# Shaping a minibinder against peptide deformylase

The surface our binder covers is a mixture of loops, strands and helices on peptide deformylase from Rhodobacterales, an enzyme that removes the formyl group from newly made proteins. The binder is a helical miniprotein of 84 residues. All structures and effects on binding described here come from computation, not experiment.

Target sequence: MSRRRILCWPDPALRRKAAPVEEITAEIRDLAADLLDTMYAAPGRGLAATQIGAMHRVFVMDAEWKTGPANPVIMLNPEIVWSASERVLCDEGCLSLPGIVVAVERPAEVKLRWQTLCGGMREESYRGFAAVCVQHERDHLDGQLCIDLVGDEARAMIAPALRRLEASA

Starting binder: NKYGLTEEEFIEISKNFSFIALKAYKYYKKKGDLEMMNVAIRLFSILLGSKNPEKIFEKVNKELKKYKISAEKVRELFLDMATI

This is the structural model for those sequences.
Amino acid sequence: MSRRRILCWPDPALRRKAAPVEEITAEIRDLAADLLDTMYAAPGRGLAATQIGAMHRVFVMDAEWKTGPANPVIMLNPEIVWSASERVLCDEGCLSLPGIVVAVERPAEVKLRWQTLCGGMREESYRGFAAVCVQHERDHLDGQLCIDLVGDEARAMIAPALRRLEASA
Amino acid sequence: NKYGLTEEEFIEISKNFSFIALKAYKYYKKKGDLEMMNVAIRLFSILLGSKNPEKIFEKVNKELKKYKISAEKVRELFLDMATI
């Protein structure tokens, strides 16, 4: 089974904090594969395990596949180990918030450290849209949504759309 | 002040709107979606060379009516390019 149901607002699972992966089991490998299949099919450029109801600190990302070759990355136990003081404003949509886009201000560059499926540790700096993507996906693992990062004015503007999602739940 | 822009910086931001439409064209071409390719091409043409964001919105609305392109298809394009 490779494609999973994406949980949408206001599903309470989106607010849960995912637990660290302590052992790379067949379940974790299957989860990572399902996340990739689900992300590409949606289509999206990132997907966190919490968005499919799995409470493990795992996300997948492929920031540029829509316009170029596929280049997926699988991150276990990701940590932001450094953030630039420079900030960027970027429009963000989310697979768990269908039809909603918000302008979010984030550090323009971050350094991520994570564990691979092979068990090794990786560390890489991200800029531009990829930096936005990794921060967006890491936030999901802490039960945070991009709509949490906007001011009252922007939140008021999307409130009718959020109510429509709630009514359809 | 993050948006204390010069006129030259504003022109560059306007080019970035055209760039979003061009990225959308590449995506829809890869996907084989001829209708959305046409929406992207038209938006790209409309957005080129405009200096005024209020005039860009007005021009887009006028062209949408002229070429009978639904506003919903334009929204779909922006959602596809913004969705993470």

In the starting model, the binder's last residues lie along the target's Arg45 and Gly93, held by backbone hydrogen bonds, and its terminal Ile84 sits among the target's Glu92, Phe129, Cys133 and His136. Binder Lys26, Tyr27 and Lys30, on the first helix, meet the target loop from Trp65 to Gly68.

Every substitution is in the binder. Each variant is built on and compared with the working design, the best one so far.

## 1. Positions 26 and 81

Here is how the variant with Lys26 to Tyr and Met81 to Tyr fares: it is predicted to bind far worse. Lys26 originally rests against the target's Thr67, while the backbone of Met81 hydrogen-bonds to the target's Arg45. The variant cannot be placed reliably, so its contacts are unknown. Rigid rings may fit poorly where flexible chains sat, but we cannot single out either one.

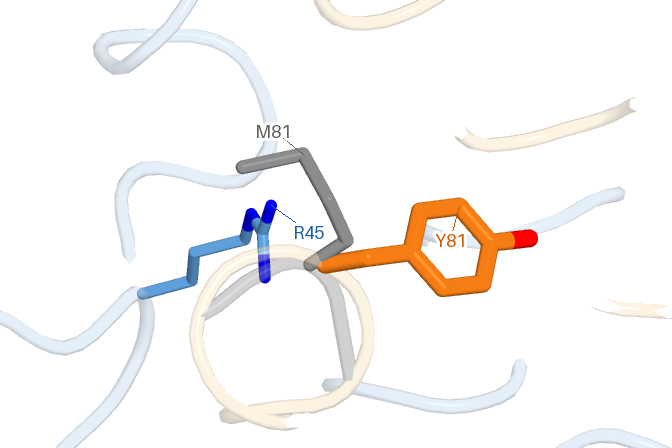
Met81 to Tyr beside the target's Arg45, with the old side chain in gray, the new one in orange and target residues in blue. Only one of the repeated predictions is pictured each time, with dashes for its possible hydrogen bonds; the description keeps to bonds found in a majority of the models.

## 2. Positions 81, 82 and 84

For Met81 to His, Ala82 to Glu and Ile84 to Leu, the predicted verdict is strongly unfavorable. Again no trustworthy complex emerges. Ala82 normally nestles against the target's Asp91 and Val101, so glutamate would bring bulk and a like charge near Asp91. Leucine also reshapes the terminal side chain, and any of the three changes could contribute.

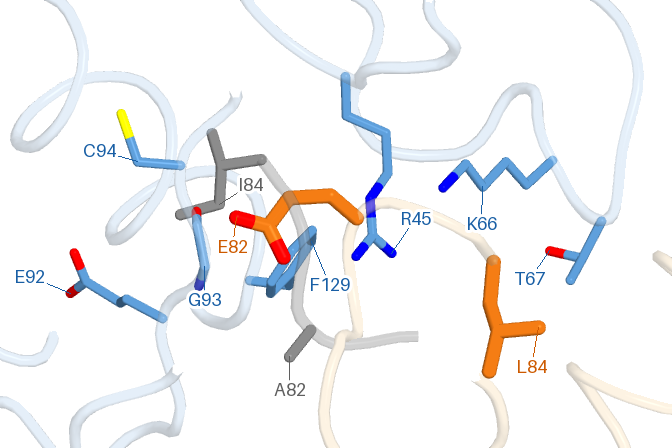
Ile84 to Leu and Ala82 to Glu, laid onto the earlier pose, near target residues including Arg45, Glu92, Gly93 and Phe129.

## 3. Positions 2, 21 and 79

Consider Lys2 to Leu, Ala21 to Leu and Leu79 to Glu. Predicted affinity is about the same. Positions 2 and 21 have no lasting contact with the target either way. Glu79 keeps leucine's contacts with the target's Gly99 and Val101 and adds a hydrogen bond to the Gly99 backbone, suggesting that this site tolerates a polar group. The starting binder remains the working design.

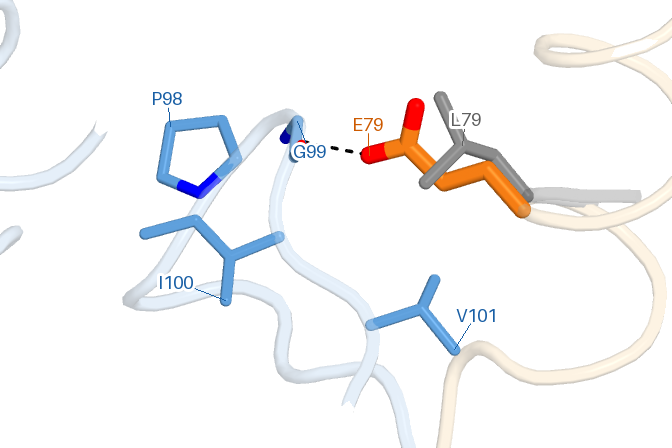
Leu79 to Glu beside the target's Pro98, Gly99, Ile100 and Val101.

## 4. Positions 2 and 81

If Lys2 to Gly and Met81 to Leu are applied, binding is expected to go down. The variant's placement is too uncertain to read. Lys2 makes no regular contact, so suspicion falls on position 81, where a branched side chain might disturb the backbone bond to the target's Arg45. An effect of glycine on the binder's own structure is also possible.

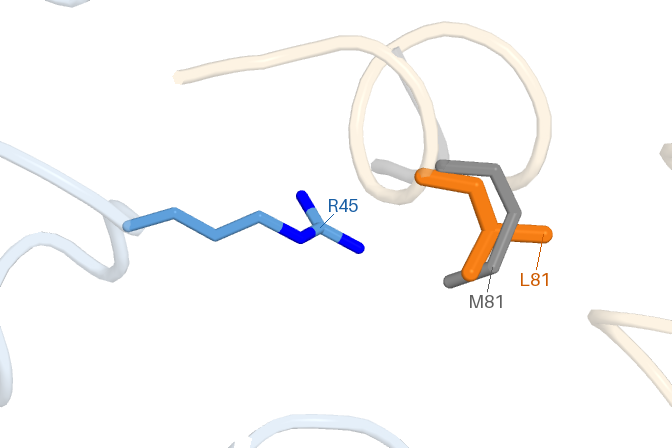
Met81 to Leu next to the target's Arg45.

## 5. Positions 79 and 84

The verdict on Leu79 to Gln and Ile84 to Ala is sharply reduced predicted binding. No dependable model results. Since position 79 accepted glutamate in variant 3, alanine is the likelier cause: its lone methyl group would leave much of the space by the target's Phe129, Cys133 and His136 empty.

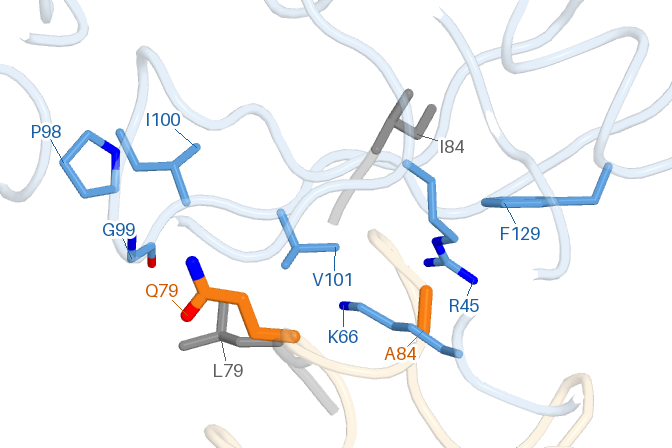
Ile84 to Ala and Leu79 to Gln, laid onto the earlier pose, with target residues including Arg45, Gly99, Val101 and Phe129.

## 6. Positions 5, 16 and 84

The variant with Leu5 to Tyr, Asn16 to His and Ile84 to Val is predicted to bind better. Positions 5 and 16 stay clear of the target in this model. Val84 gives up the contact with the target's Glu92, keeps Phe129, Cys133 and His136, and pairs its backbone with Arg45 as well as Gly93. Binder Arg75 gains a hydrogen bond to the backbone of the target's Gly99.

Valine keeps isoleucine's branch near the backbone but is one carbon smaller, which may let the tail seat more snugly, although its effect is not isolated. This becomes the working design.

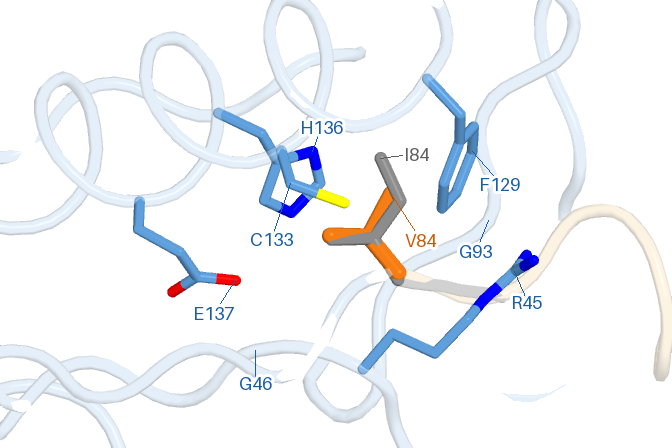
Ile84 to Val among the target's Arg45, Gly46, Gly93, Phe129, Cys133, His136 and Glu137.

## 7. Positions 12, 17 and 78

Looking at Glu12 to Gln, Phe17 to Arg and Phe78 to Leu, the computed verdict is unfavorable. Before the change, none of these positions engages the target. Now Arg17 forms a salt bridge with the target's Asp91, Gln12 grazes its Leu89, and binder Ile13 and His16 reach its Leu89 and Cys90, respectively. These gains do not explain the decline. Leu78 makes no contact, but losing the phenylalanine might loosen the binder's own fold.

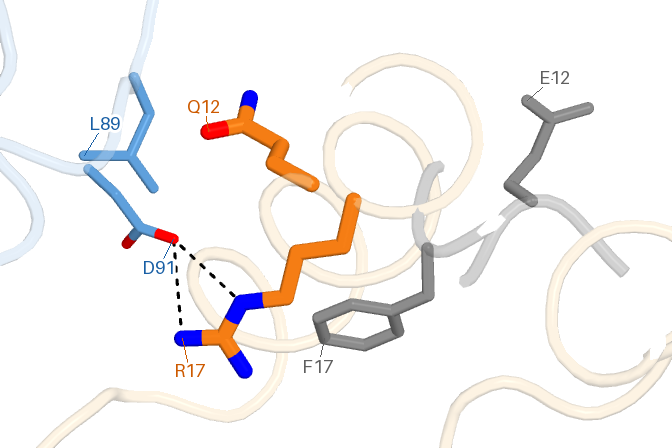
Phe17 to Arg and Glu12 to Gln with the target's Leu89 and Asp91.

## 8. Positions 9, 20 and 57

Take Glu9 to Gln, Ile20 to Leu and Phe57 to Glu. Modelled affinity is neither clearly raised nor lowered. None of the three holds a contact with the target before or after, which fits the flat result. The working design stays as it is.

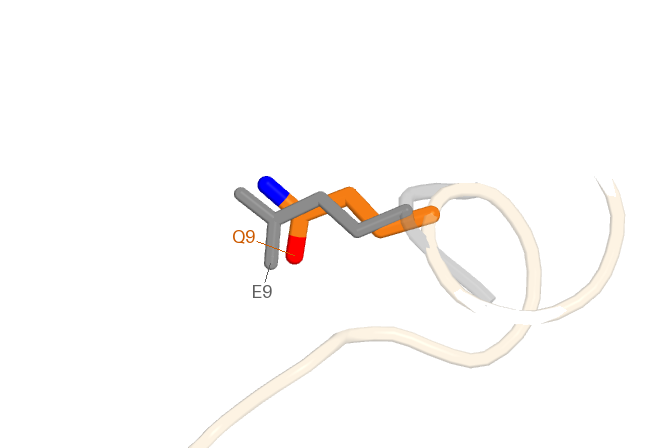
Glu9 to Gln, with no target residue close enough to be drawn.

## 9. Positions 9, 12 and 17

With Glu9 to Gln, Glu12 to Gln and Phe17 to Arg applied, predicted binding goes up. All three positions go from no contact to engaging the target. Gln9 lies against its Leu89 and hydrogen-bonds to Glu105, Gln12 bonds to the Leu89 backbone, and Arg17 forms a salt bridge with Asp91. Binder Tyr5 and Ile13 also settle onto the target's Leu89, with Ile13 reaching Cys90.

Removing two negative charges and adding a positive one plausibly suits these acidic target strands. Each substitution appeared in variant 7 or 8 without a gain, so context matters. All three enter the working design.

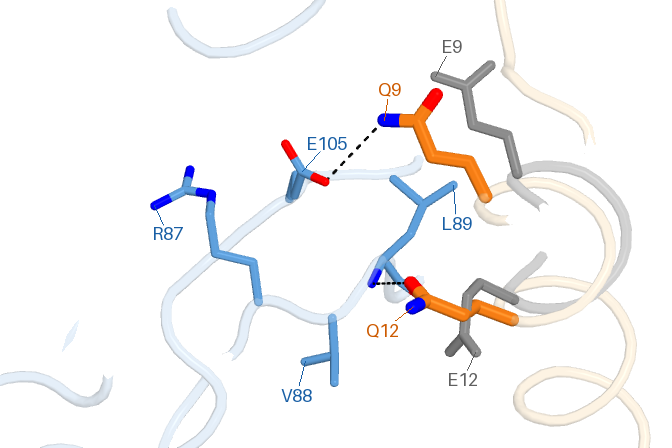
Glu12 to Gln and Glu9 to Gln, with the old binder laid onto the new pose, near the target's Arg87, Val88, Leu89 and Glu105.

## 10. Positions 17 and 20

The verdict on Arg17 to Tyr and Ile20 to His is much weaker predicted binding. Tyrosine loses the salt bridge and all steady contact with the target's Asp91, which position 20 only brushes in either form. Binder Tyr5 and Gln9 also let go of the target's Leu89, and Gln9 of Glu105. The charge pair may therefore help hold this whole end of the helix in place.

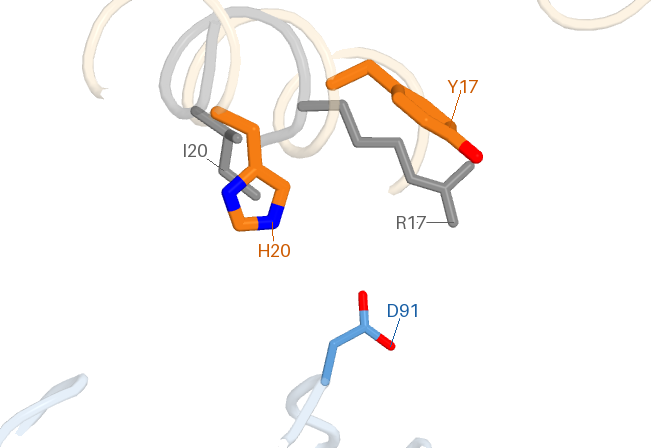
Arg17 to Tyr and Ile20 to His near the target's Asp91, with the old binder laid onto the new pose.

## 11. Positions 4, 27 and 80

The variant carrying Gly4 to Tyr, Tyr27 to Phe and Asp80 to Glu is expected to bind worse. Tyr4 lies against the target's Glu153 and Ala154, where glycine only skimmed Glu153. Phe27 retains the contact with the target's Lys66. Glu80 keeps its backbone bond to that lysine and adds a salt bridge to it, plus a backbone bond to the target's Arg45. The contacts do not account for the loss: a richer interface need not be a better one.

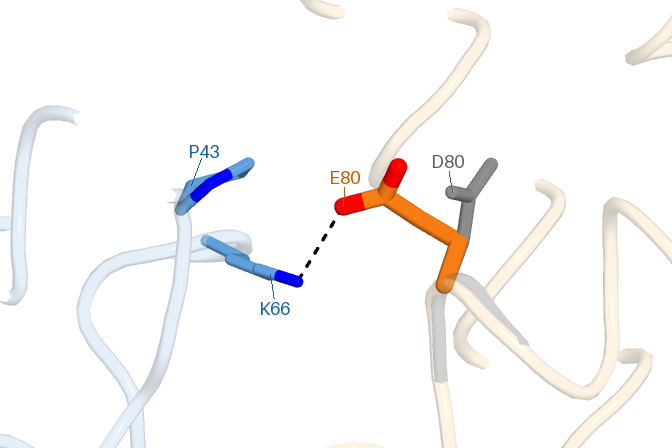
Asp80 to Glu beside the target's Pro43 and Lys66.

## 12. Positions 13, 23 and 82

For Ile13 to Leu, Lys23 to Ile and Ala82 to Leu, the modelled verdict is unfavorable. Leu13 stays on the target's Leu89 and trades Cys90 for Ala103. Ile23 cannot make lysine's salt bridge with the target's Glu64. Leu82 reaches the target's Phe129 but leaves Glu92 and Val101, and binder Lys30 loses its bonds to the target backbone at Trp65 and Gly68. The missing charge pair and the extra bulk at 82 are both plausible causes.

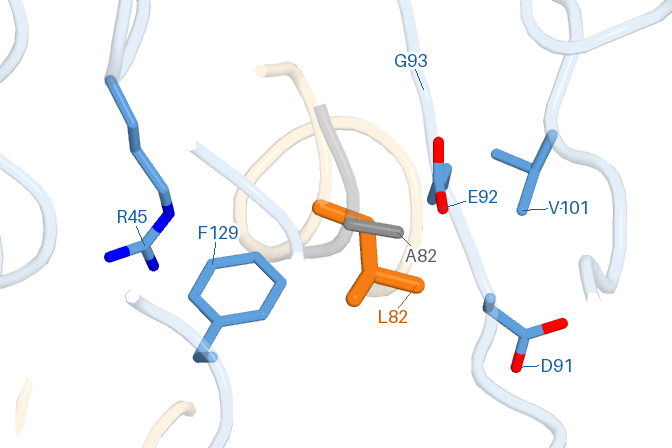
Ala82 to Leu among the target's Arg45, Asp91, Glu92, Gly93, Val101 and Phe129.

## 13. Positions 3, 13 and 30

Consider Tyr3 to His, Ile13 to His and Lys30 to Phe. Predicted affinity is greatly lowered. Position 3 leaves the target's Met157, and His13 keeps the target's Leu89 but not Cys90. Phe30 has no side-chain donor for the target backbone at Trp65 and Gly68. Binder Gln12 and His16 also lose their hydrogen bonds to the target backbone at Leu89 and Asp91. With both ends of the helix affected, the cost is probably shared.

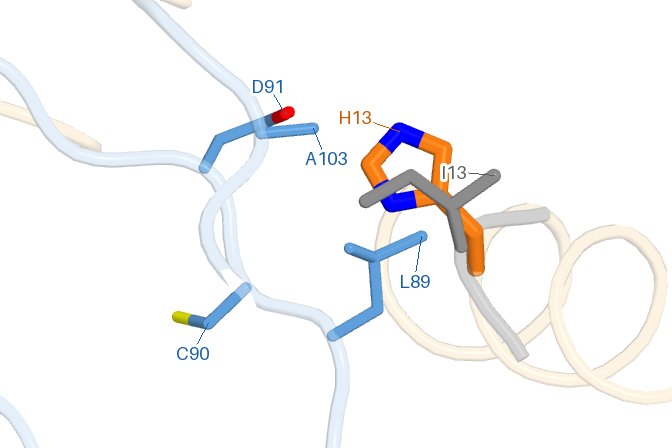
Ile13 to His by the target's Leu89, Cys90, Asp91 and Ala103.

## 14. Positions 27, 80 and 81

If Tyr27 to Asp, Asp80 to Glu and Met81 to Glu are applied, computed binding falls steeply. Asp27 loses the ring's contact with the target's Lys66. The backbone bond of residue 80 shifts from that lysine to the target's Arg45, while residue 81 loses its own bond to Arg45. Binder Lys26 and Lys30 disengage from the target loop too. Adding acids near basic residues appears not to replace a close fit.

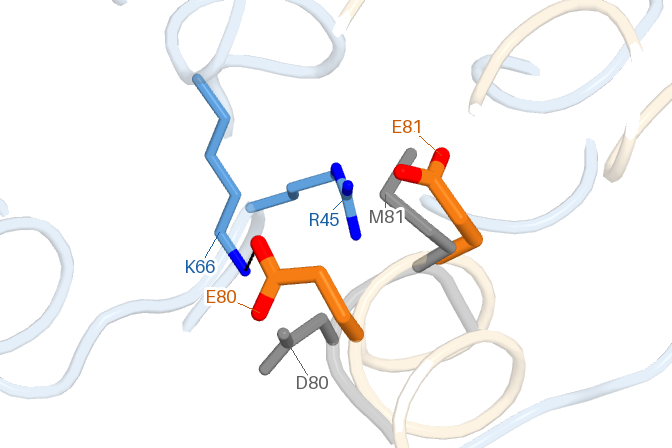
Asp80 to Glu and Met81 to Glu near the target's Arg45 and Lys66.

## 15. Positions 17, 27 and 79

The verdict on Arg17 to Val, Tyr27 to His and Leu79 to Met is a large drop in predicted binding. His27 still meets the target's Lys66, and Met79 its Gly99 and Val101. Val17, however, loses the target's Asp91, and binder Tyr5 and Gln9 detach as in variant 10. This repeat strengthens the inference that arginine anchors the region.

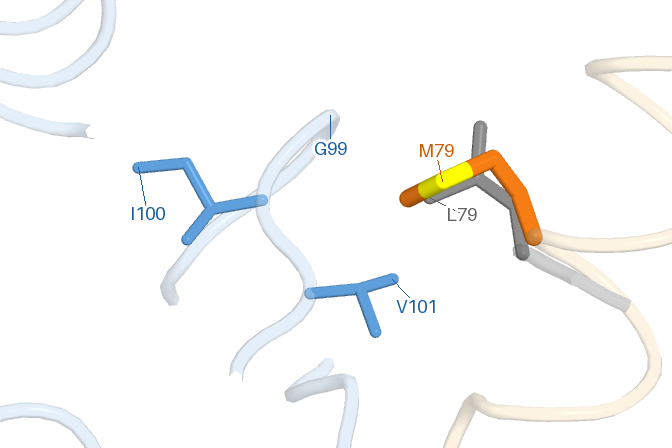
Leu79 to Met against the target's Gly99, Ile100 and Val101.

## 16. Positions 5 and 84

The variant with Tyr5 to Phe and Val84 to His is predicted to bind far worse. In the working design, Tyr5 touches the target's Leu89 and Ala103, while Val84 is enclosed by its Phe129, Cys133, His136 and Glu137. The variant has no reliable placement. Dropping a hydroxyl at 5 seems milder than forcing a polar ring into valine's space, so histidine is the main suspect.

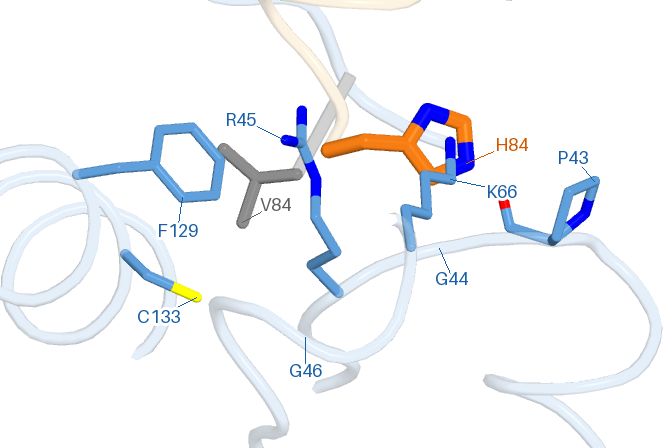
Val84 to His, laid onto the earlier pose, with target residues including Arg45, Gly46, Phe129 and Cys133.

## 17. Positions 13 and 68

Looking at Ile13 to Leu and Lys68 to Gly, the predicted verdict is favorable. Leu13 keeps the target's Leu89 and Cys90 and adds Ala103, perhaps covering this nonpolar patch more fully. Leucine also appeared in the weaker variant 12, but with different companions and without the Cys90 contact. Binder position 68 lies in a loop and makes no contact, though glycine could help indirectly. Both substitutions are kept.

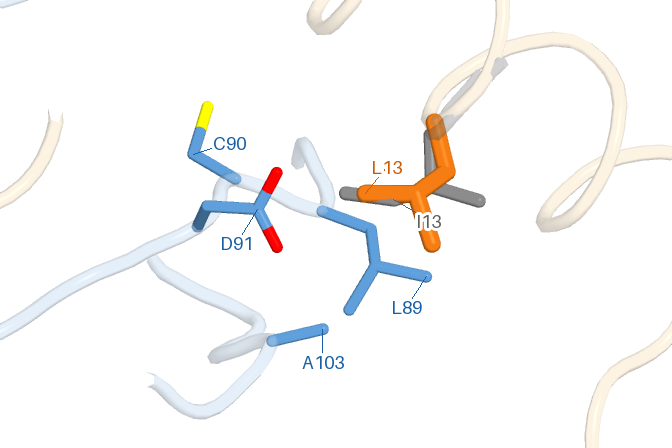
Ile13 to Leu against the target's Leu89, Cys90, Asp91 and Ala103.

## The resulting design

Variant 17 is the best overall. It combines the substitutions of variants 6, 9 and 17, has a confidently modelled interface, and is predicted to bind far better than the starting binder.

Final binder: NKYGYTEEQFIQLSKHRSFIALKAYKYYKKKGDLEMMNVAIRLFSILLGSKNPEKIFEKVNKELKKYGISAEKVRELFLDMATV

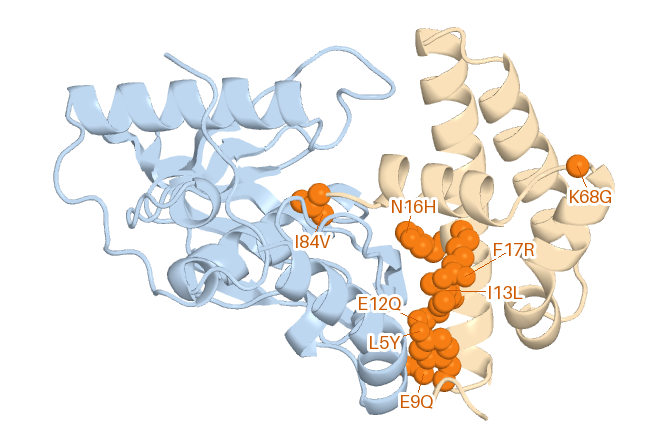
The whole final complex, with the target in pale blue, the binder in pale orange and side chains that differ from the start as orange spheres.

## What this target wants from a binder

The predictions favor a tail, binder residues 80 to 84, whose backbone bonds to the target's Arg45, Gly46, Lys66 and Gly93. It should end in a compact, branched hydrophobic residue, with valine in the best design. Met81 and a small Ala82 are safest left alone, while position 79 appears more permissive.

Along the first helix, they favor Arg17 opposite the target's Asp91, neutral hydrogen-bonding glutamines at 9 and 12, and an aliphatic residue at 13 over the target's Leu89. Binder Tyr3, Tyr5 and His16 extend this contact surface. Farther along, they favor keeping Lys23 for the target's Glu64, Tyr27 against its Lys66, and Lys30 for the loop backbone.

The changes to avoid, judging from variants that each carried several, are losing the positive charges at binder positions 17, 23 and 30, enlarging position 82, and placing alanine, leucine or histidine at 84.